# Editing a minibinder against a thioesterase

The target is a thioesterase superfamily protein from Alphaproteobacteria.

Target sequence: MLRTGVPFTVQRRVSFVDCDPAGIAYTGRLVDIAIQSIEVFWHAVLDGQGWYELQEEHGLGMPFVQLESRFRSPVTPRGLLDCTVEPVALGRSSVSFCVTAQQDGLHCFELRSVSAFVAIRDRAPTPIPDWVRSAFRRYYPALSQ

Starting binder: GIRVPVRVERNPDGEPELIISIEALDFDYASLSFENLSPLPDDNSYFVRFSLSFFDFGGRRLAGVEVEVELEID

Folding the sequences together gives this model.
Amino acid sequence: MLRTGVPFTVQRRVSFVDCDPAGIAYTGRLVDIAIQSIEVFWHAVLDGQGWYELQEEHGLGMPFVQLESRFRSPVTPRGLLDCTVEPVALGRSSVSFCVTAQQDGLHCFELRSVSAFVAIRDRAPTPIPDWVRSAFRRYYPALSQ
Amino acid sequence: GIRVPVRVERNPDGEPELIISIEALDFDYASLSFENLSPLPDDNSYFVRFSLSFFDFGGRRLAGVEVEVELEID
């Protein structure tokens, strides 16, 4: 649940099948986990609305235009991965996130993303809708509007 | 067009970090898989191989890229 001034953390289980024969999670699985954590954040900030609802009910897409992952420590199936999702910037049509993942208190990787709102029909860029900005302002008042 | 720069840098603690940047317009999500990420015997290089696919929310594959590279840590 989102609360002002409280980090938004998604716990994810890493299973043995996510890992190579040495027991190290594939970095591709880690990127997928981070991206899925961003959608969990969207459901939290938009009152249960994620990427599917934006498309089907609002005619909006939010494609990624940039991802950057930094991998510091290996992730193993020894326990849960804590993925903290933080919005770091709102542009005219863009939203940027930082996802930081920890396992047993150890920083394992970070993913930074930039997405842009588009009209789904022609994928033309469109401004962040006012109702989305208002939802962000509720929990992240320091983000520029 | 998709650019996927890959590099290795030392963080402030002296540990290597693999950095993968994806500069692609107009995808809804990406699925990334790795075949190998390992240090090489000289202790200053990494072998990296992965594939990356880009999708729309309908599940249509828009593009793919394979990267296979040997990287030195600066």

Every structure and effect described here was computed by a prediction model, and no binding was measured.

## The binder's second strand and its neighbours

The first variant, E17H + A24M + L32F, was predicted to bind more weakly than the starting design, which served as the reference. These edits fell in the binder's second strand, the following loop and the third strand. Neither design docked reliably, so there were no contacts to compare.

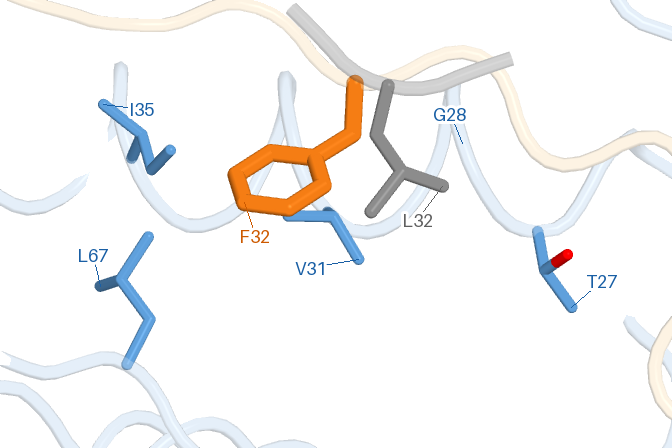
L32F near target V31, I35 and L67, with the old side chain gray, the new one orange and target residues blue. The close-ups each come from a single predicted structure, whose polar contacts are dashed; the text goes by what most predictions agree on, which may be fewer bonds.

E17Q + I20E + F27L + Y29R also had a negative predicted effect. It moved a negative charge along the second strand and removed aromatic rings from the loop, but the binder's placement remained uncertain.

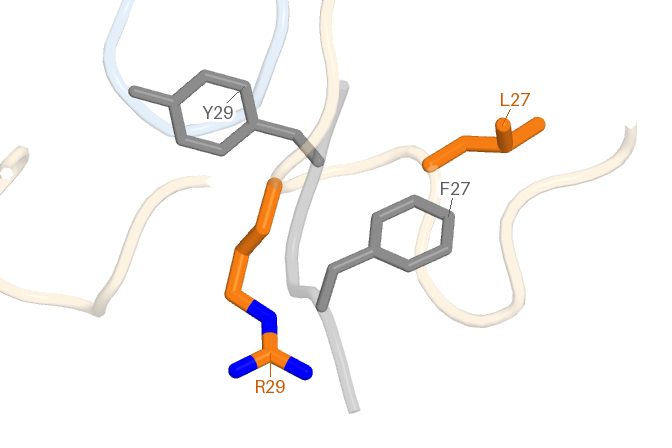
F27L and Y29R, with the old binder laid onto the new pose and no target residue near enough to draw.

S21I + I22L + A30N + L32T was predicted to be deleterious. Making the second strand greasier and the third more polar still gave no dependable complex.

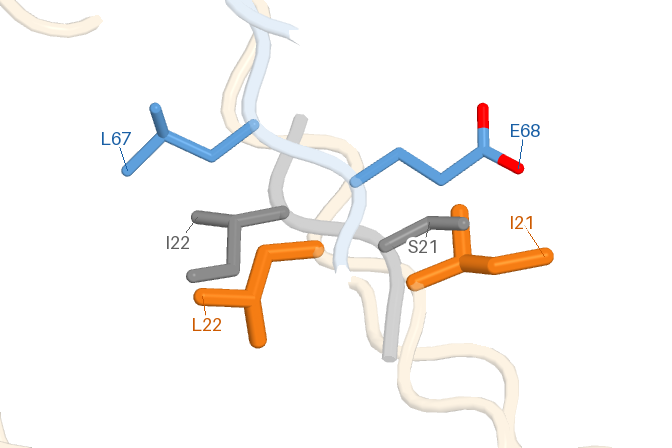
I22L and S21I beside target L67 and E68.

With E15I + E23R + P39I + G58D, the modelled interface improved greatly, and a credible pose emerged. Binder R23 lay against target Q66 and binder I39 against target T27, while I15 grazed target R72 and D58 made no lasting contact. Removing a glutamate near the target's acidic E68 may have helped, as may replacing proline, which lacks the backbone NH used in strand pairing. No edit was tested alone, and all four were carried into the new reference.

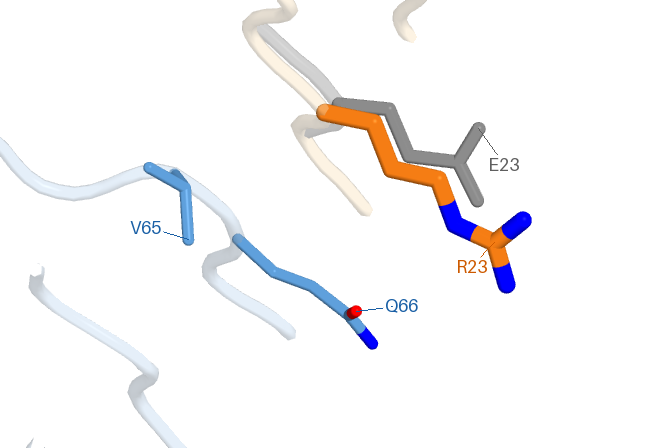
E23R beside target V65 and Q66.

## The polar face of the target's strand

E9D + S21H was predicted to bind much more weakly. In the reference, binder E9 formed a salt bridge with target R70, and binder S21 hydrogen-bonded to target E68. Aspartate has a shorter reach and histidine is bulkier than serine, so either could have contributed to the loss of a settled pose.

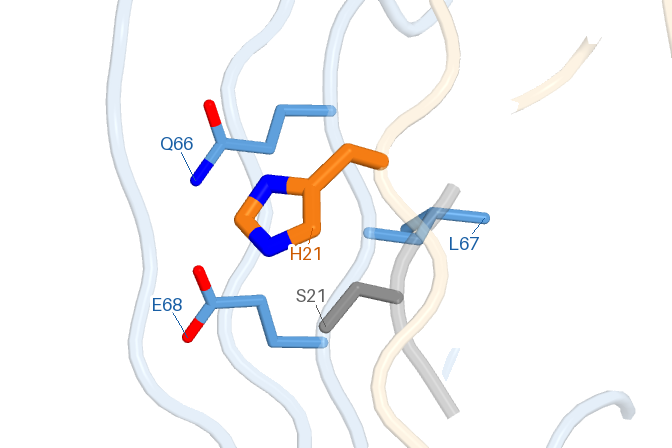
S21H near target Q66, L67 and E68.

The predicted effect of N11W + S21F was strongly negative too, and the complex became uncertain. Binder N11 had only brushed target R72, whereas phenylalanine at 21 could not supply serine's hydrogen bond to target E68. That made S21F a suspect without clearing the large tryptophan.

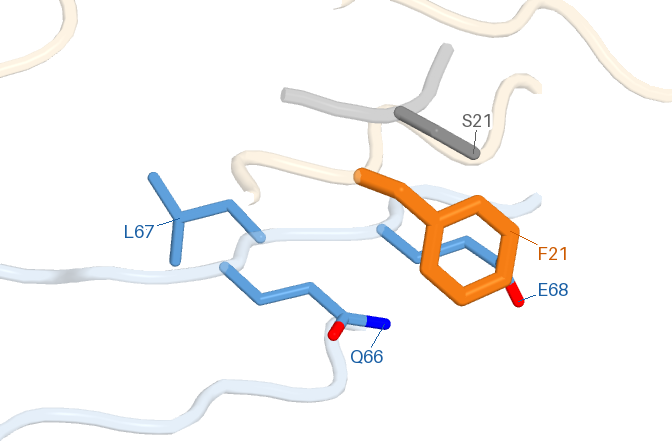
S21F laid onto the earlier pose, near target Q66, L67 and E68.

Under E17R + S21Y + A24Y + F57L, the modelled interface deteriorated sharply, leaving no trustworthy placement. Binder E17 had formed salt bridges with target R70 and R72, which would be expected to repel an arginine. The variant also enlarged S21 and A24, whose backbone had bonded to target V65, and removed the F57 ring that rested on target G61 and I120.

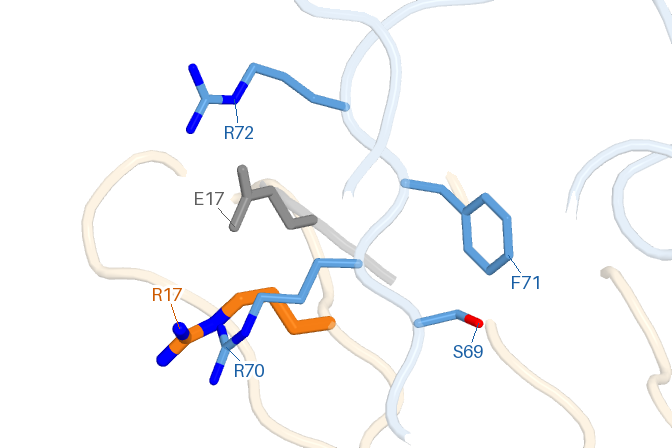
E17R laid onto the earlier pose, near target R70, F71 and R72.

## The third strand and surrounding loops

A24N + L32V + E70D was predicted to bind more tightly, and it became the reference. Binder N24 lost alanine's backbone hydrogen bond to target V65. Binder V32 only skimmed target F64 and L67, where leucine had packed against L67, and binder position 70 stayed clear of the target. Target F64 gained packing from binder L25 but lost its contacts with binder Y29. These mostly lighter contacts did not explain the gain.

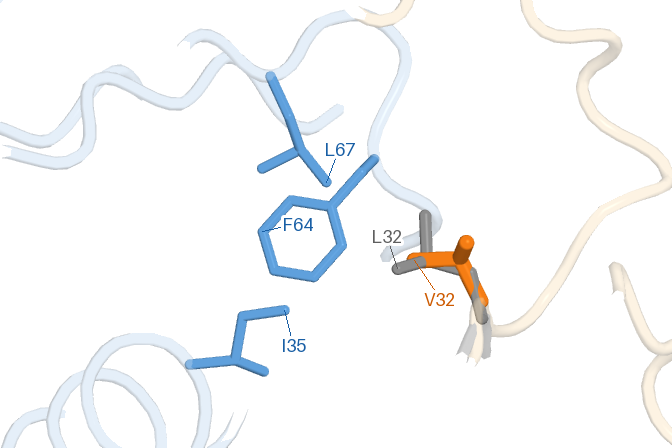
L32V near target I35, F64 and L67.

For R7N + F27V + L37D + F57Y, the predicted effect was negative. The binder's R7 had bridged to target E68, albeit close to the like-charged R70, and asparagine made no steady contact. Binder F27 had covered target V65, A116, V118 and P125, while the smaller valine merely grazed P63, F64 and R123.

Binder D37 traded packing on target G28 for Y26 and hydrogen-bonded to the T27 backbone. Binder Y57 kept target I120 and bonded to the M62 backbone, but gave up phenylalanine's packing on G61, P63 and R123. The pose shifted and other contacts formed, including a salt bridge from binder D26 to target R123, though apparently too little to offset the losses.

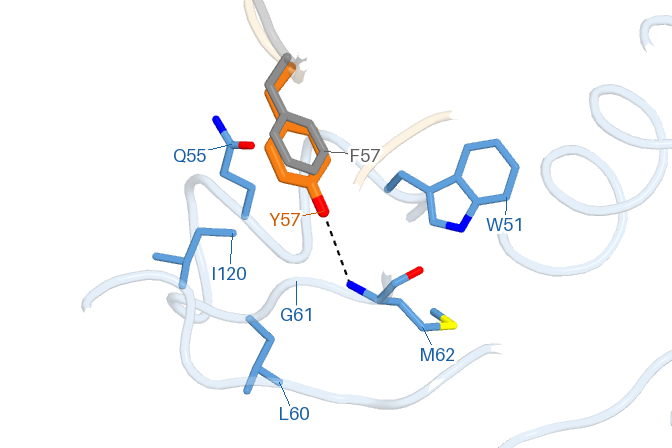
F57Y near target Q55, G61, M62 and I120, with the old binder laid onto the new pose.

L18A + A30S was predicted to weaken binding. Binder A18 kept the backbone hydrogen bond to target F71 but lost leucine's packing against it, while position 30 still just brushed target P63. Binder I39 picked up contact with F71, yet the missing leucine bulk remained the likelier cause.

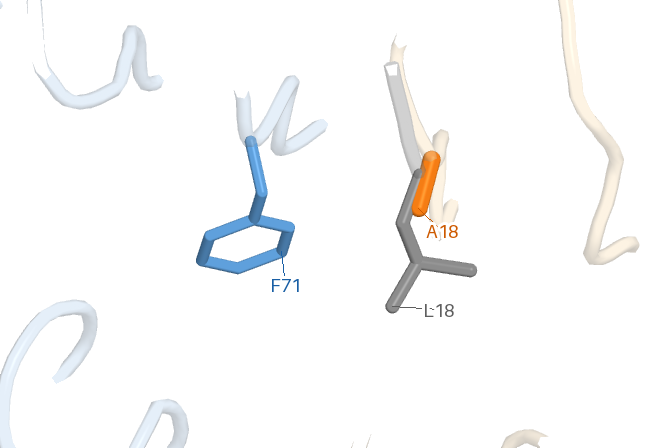
L18A beside target F71.

I20K + L25F + F27L + L37Q was predicted to be highly deleterious, and the binder no longer docked convincingly. Binder I20 had packed against target F71, a poor partner for a charged replacement if it had to be buried. The other edits reshaped the binder's packing at L25 (on target F64 and V65), F27 (on the patch around target V118) and L37 (on target T27 and G28), so no single cause stood out.

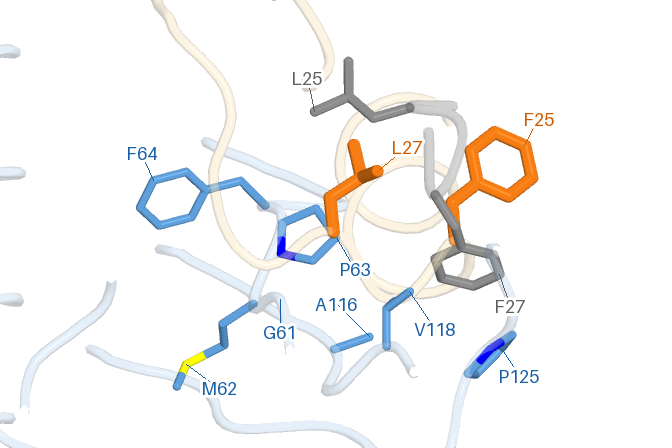
F27L and L25F laid onto the earlier pose, near target P63, F64, V118 and P125.

## The paired strands

The modelled interface deteriorated badly with I19W + I22V, and the pose became unreliable. Binder I19 had lain across target E68 and R70, while I22 both packed on target L67 and paired with its backbone. Tryptophan may have crowded the first site, or valine underfilled the second.

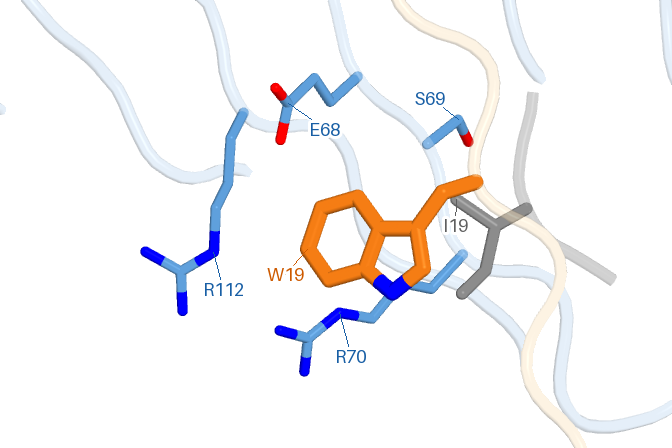
I19W near target E68, R70 and R112.

S21G + F27A + F34L was predicted to bind far more weakly, with no clear docking position. Each edit trimmed a binder side chain in use: S21 at target E68, F27 on the hydrophobic patch and F34 against target V31. Glycine also tends to destabilize strands.

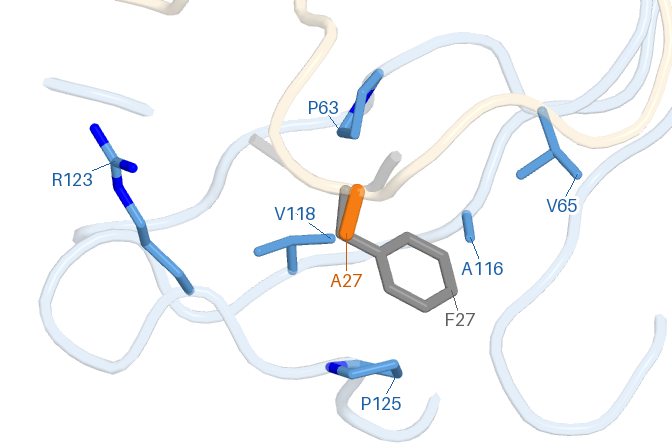
F27A near target V65, A116, V118 and P125.

E17S + I20M + I22F + R23Q had a large negative predicted effect, although the binder stayed docked. Binder M20 and F22 kept their backbone bonds to target S69 and L67, but M20 lost the packing on F71. Binder S17 exchanged salt bridges with target R70 and R72 for a hydrogen bond to the F71 backbone, and Q23 lost the bridge R23 had by then formed with target E68.

Binder R7 and S21 also let go of E68, and binder L18 lost its backbone bond to F71. A new bond from binder F34 to target D32 evidently did not compensate for this wider unravelling.

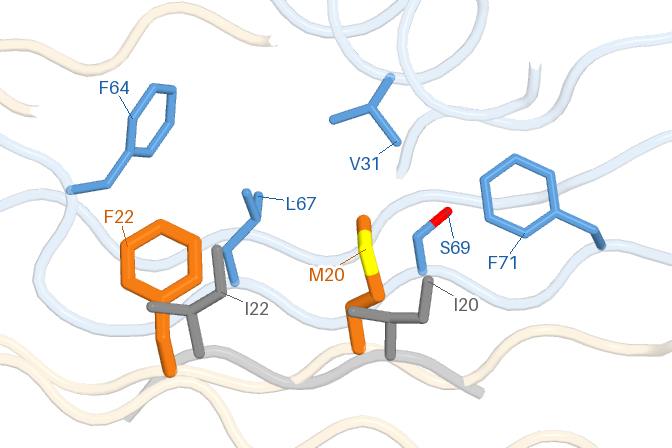
I22F and I20M near target L67, S69 and F71.

## The flanking loops

N24H + L37F + F57L was predicted to be strongly deleterious. Binder positions 24 and 37 kept the same target partners. Binder L57, however, retained only target I120, losing the packing on G61, P63 and R123 and the backbone hydrogen bond to Q55. This suggested that leucine could not cover the surface spanned by the flat ring.

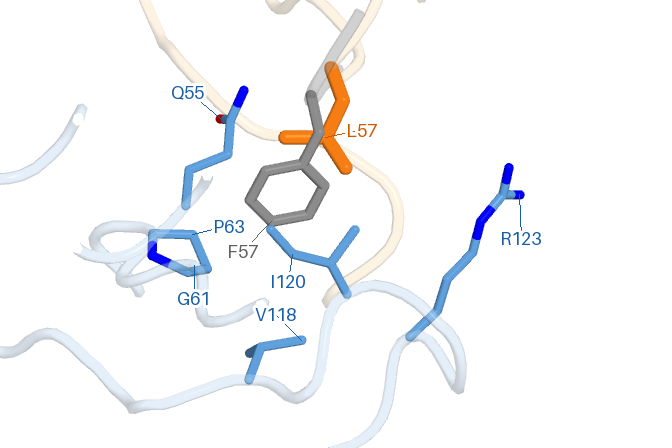
F57L near target Q55, G61, P63, I120 and R123.

D42L + S53A was predicted to bind much more tightly, and both edits were kept. Neither binder position, in a loop and the fifth strand respectively, touched the target steadily before or after. Elsewhere, binder S33 and F34 gained hydrogen bonds to target D32, and binder L37 paired its backbone with target G28, while L37 and I39 stopped packing on target T27. The effect was presumably indirect, perhaps through the binder's own conformation.

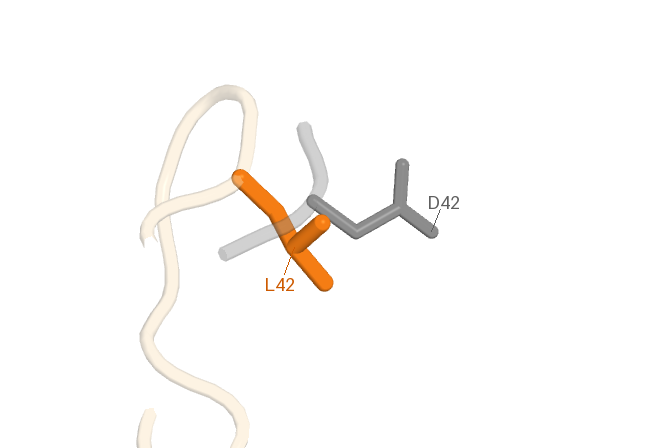
D42L, with no target residue near enough to draw.

## What this target wants

That last variant was the best overall, with a confidently modelled interface and far tighter predicted binding than the start. It carried E15I + E23R + A24N + L32V + P39I + D42L + S53A + G58D + E70D.

Final binder: GIRVPVRVERNPDGIPELIISIRNLDFDYASVSFENLSILPLDNSYFVRFSLAFFDFDGRRLAGVEVEVDLEID

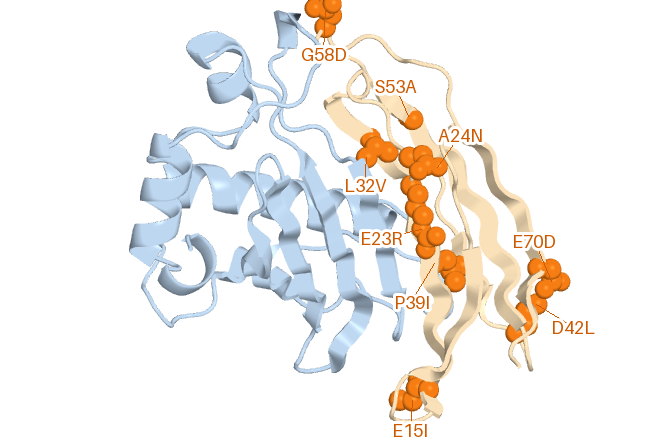
The final complex, with the target pale blue, the binder pale orange and side chains changed from the start as orange spheres.

The predictions favor a binder strand whose L18, I20 and I22 pair with the backbone of target F71, S69 and L67, with aliphatic side chains covering F71 and L67. On the opposite face, they favor glutamates at binder 9 and 17 for target R70 and R72, isoleucine at 19, and a small hydrogen-bonding serine at 21 joining R7 at target E68.

At one flank, the models favor phenylalanine at binder 27 against target V65, V118 and P125, and at 57 against G61, P63, I120 and R123, supported by binder L25 on target F64 and binder D28 bridging to R123. At the other, binder S33 and F34 engage target V31 and D32, while binder L37 and I39 pair with target G28 and Y26 and pack on F71.

The predictions argue against replacing either phenylalanine at 27 or 57, shrinking L18, burying charge at 20, substituting S21 or removing the acid at 17. Since edits always came in groups, each of these preferences remains an inference.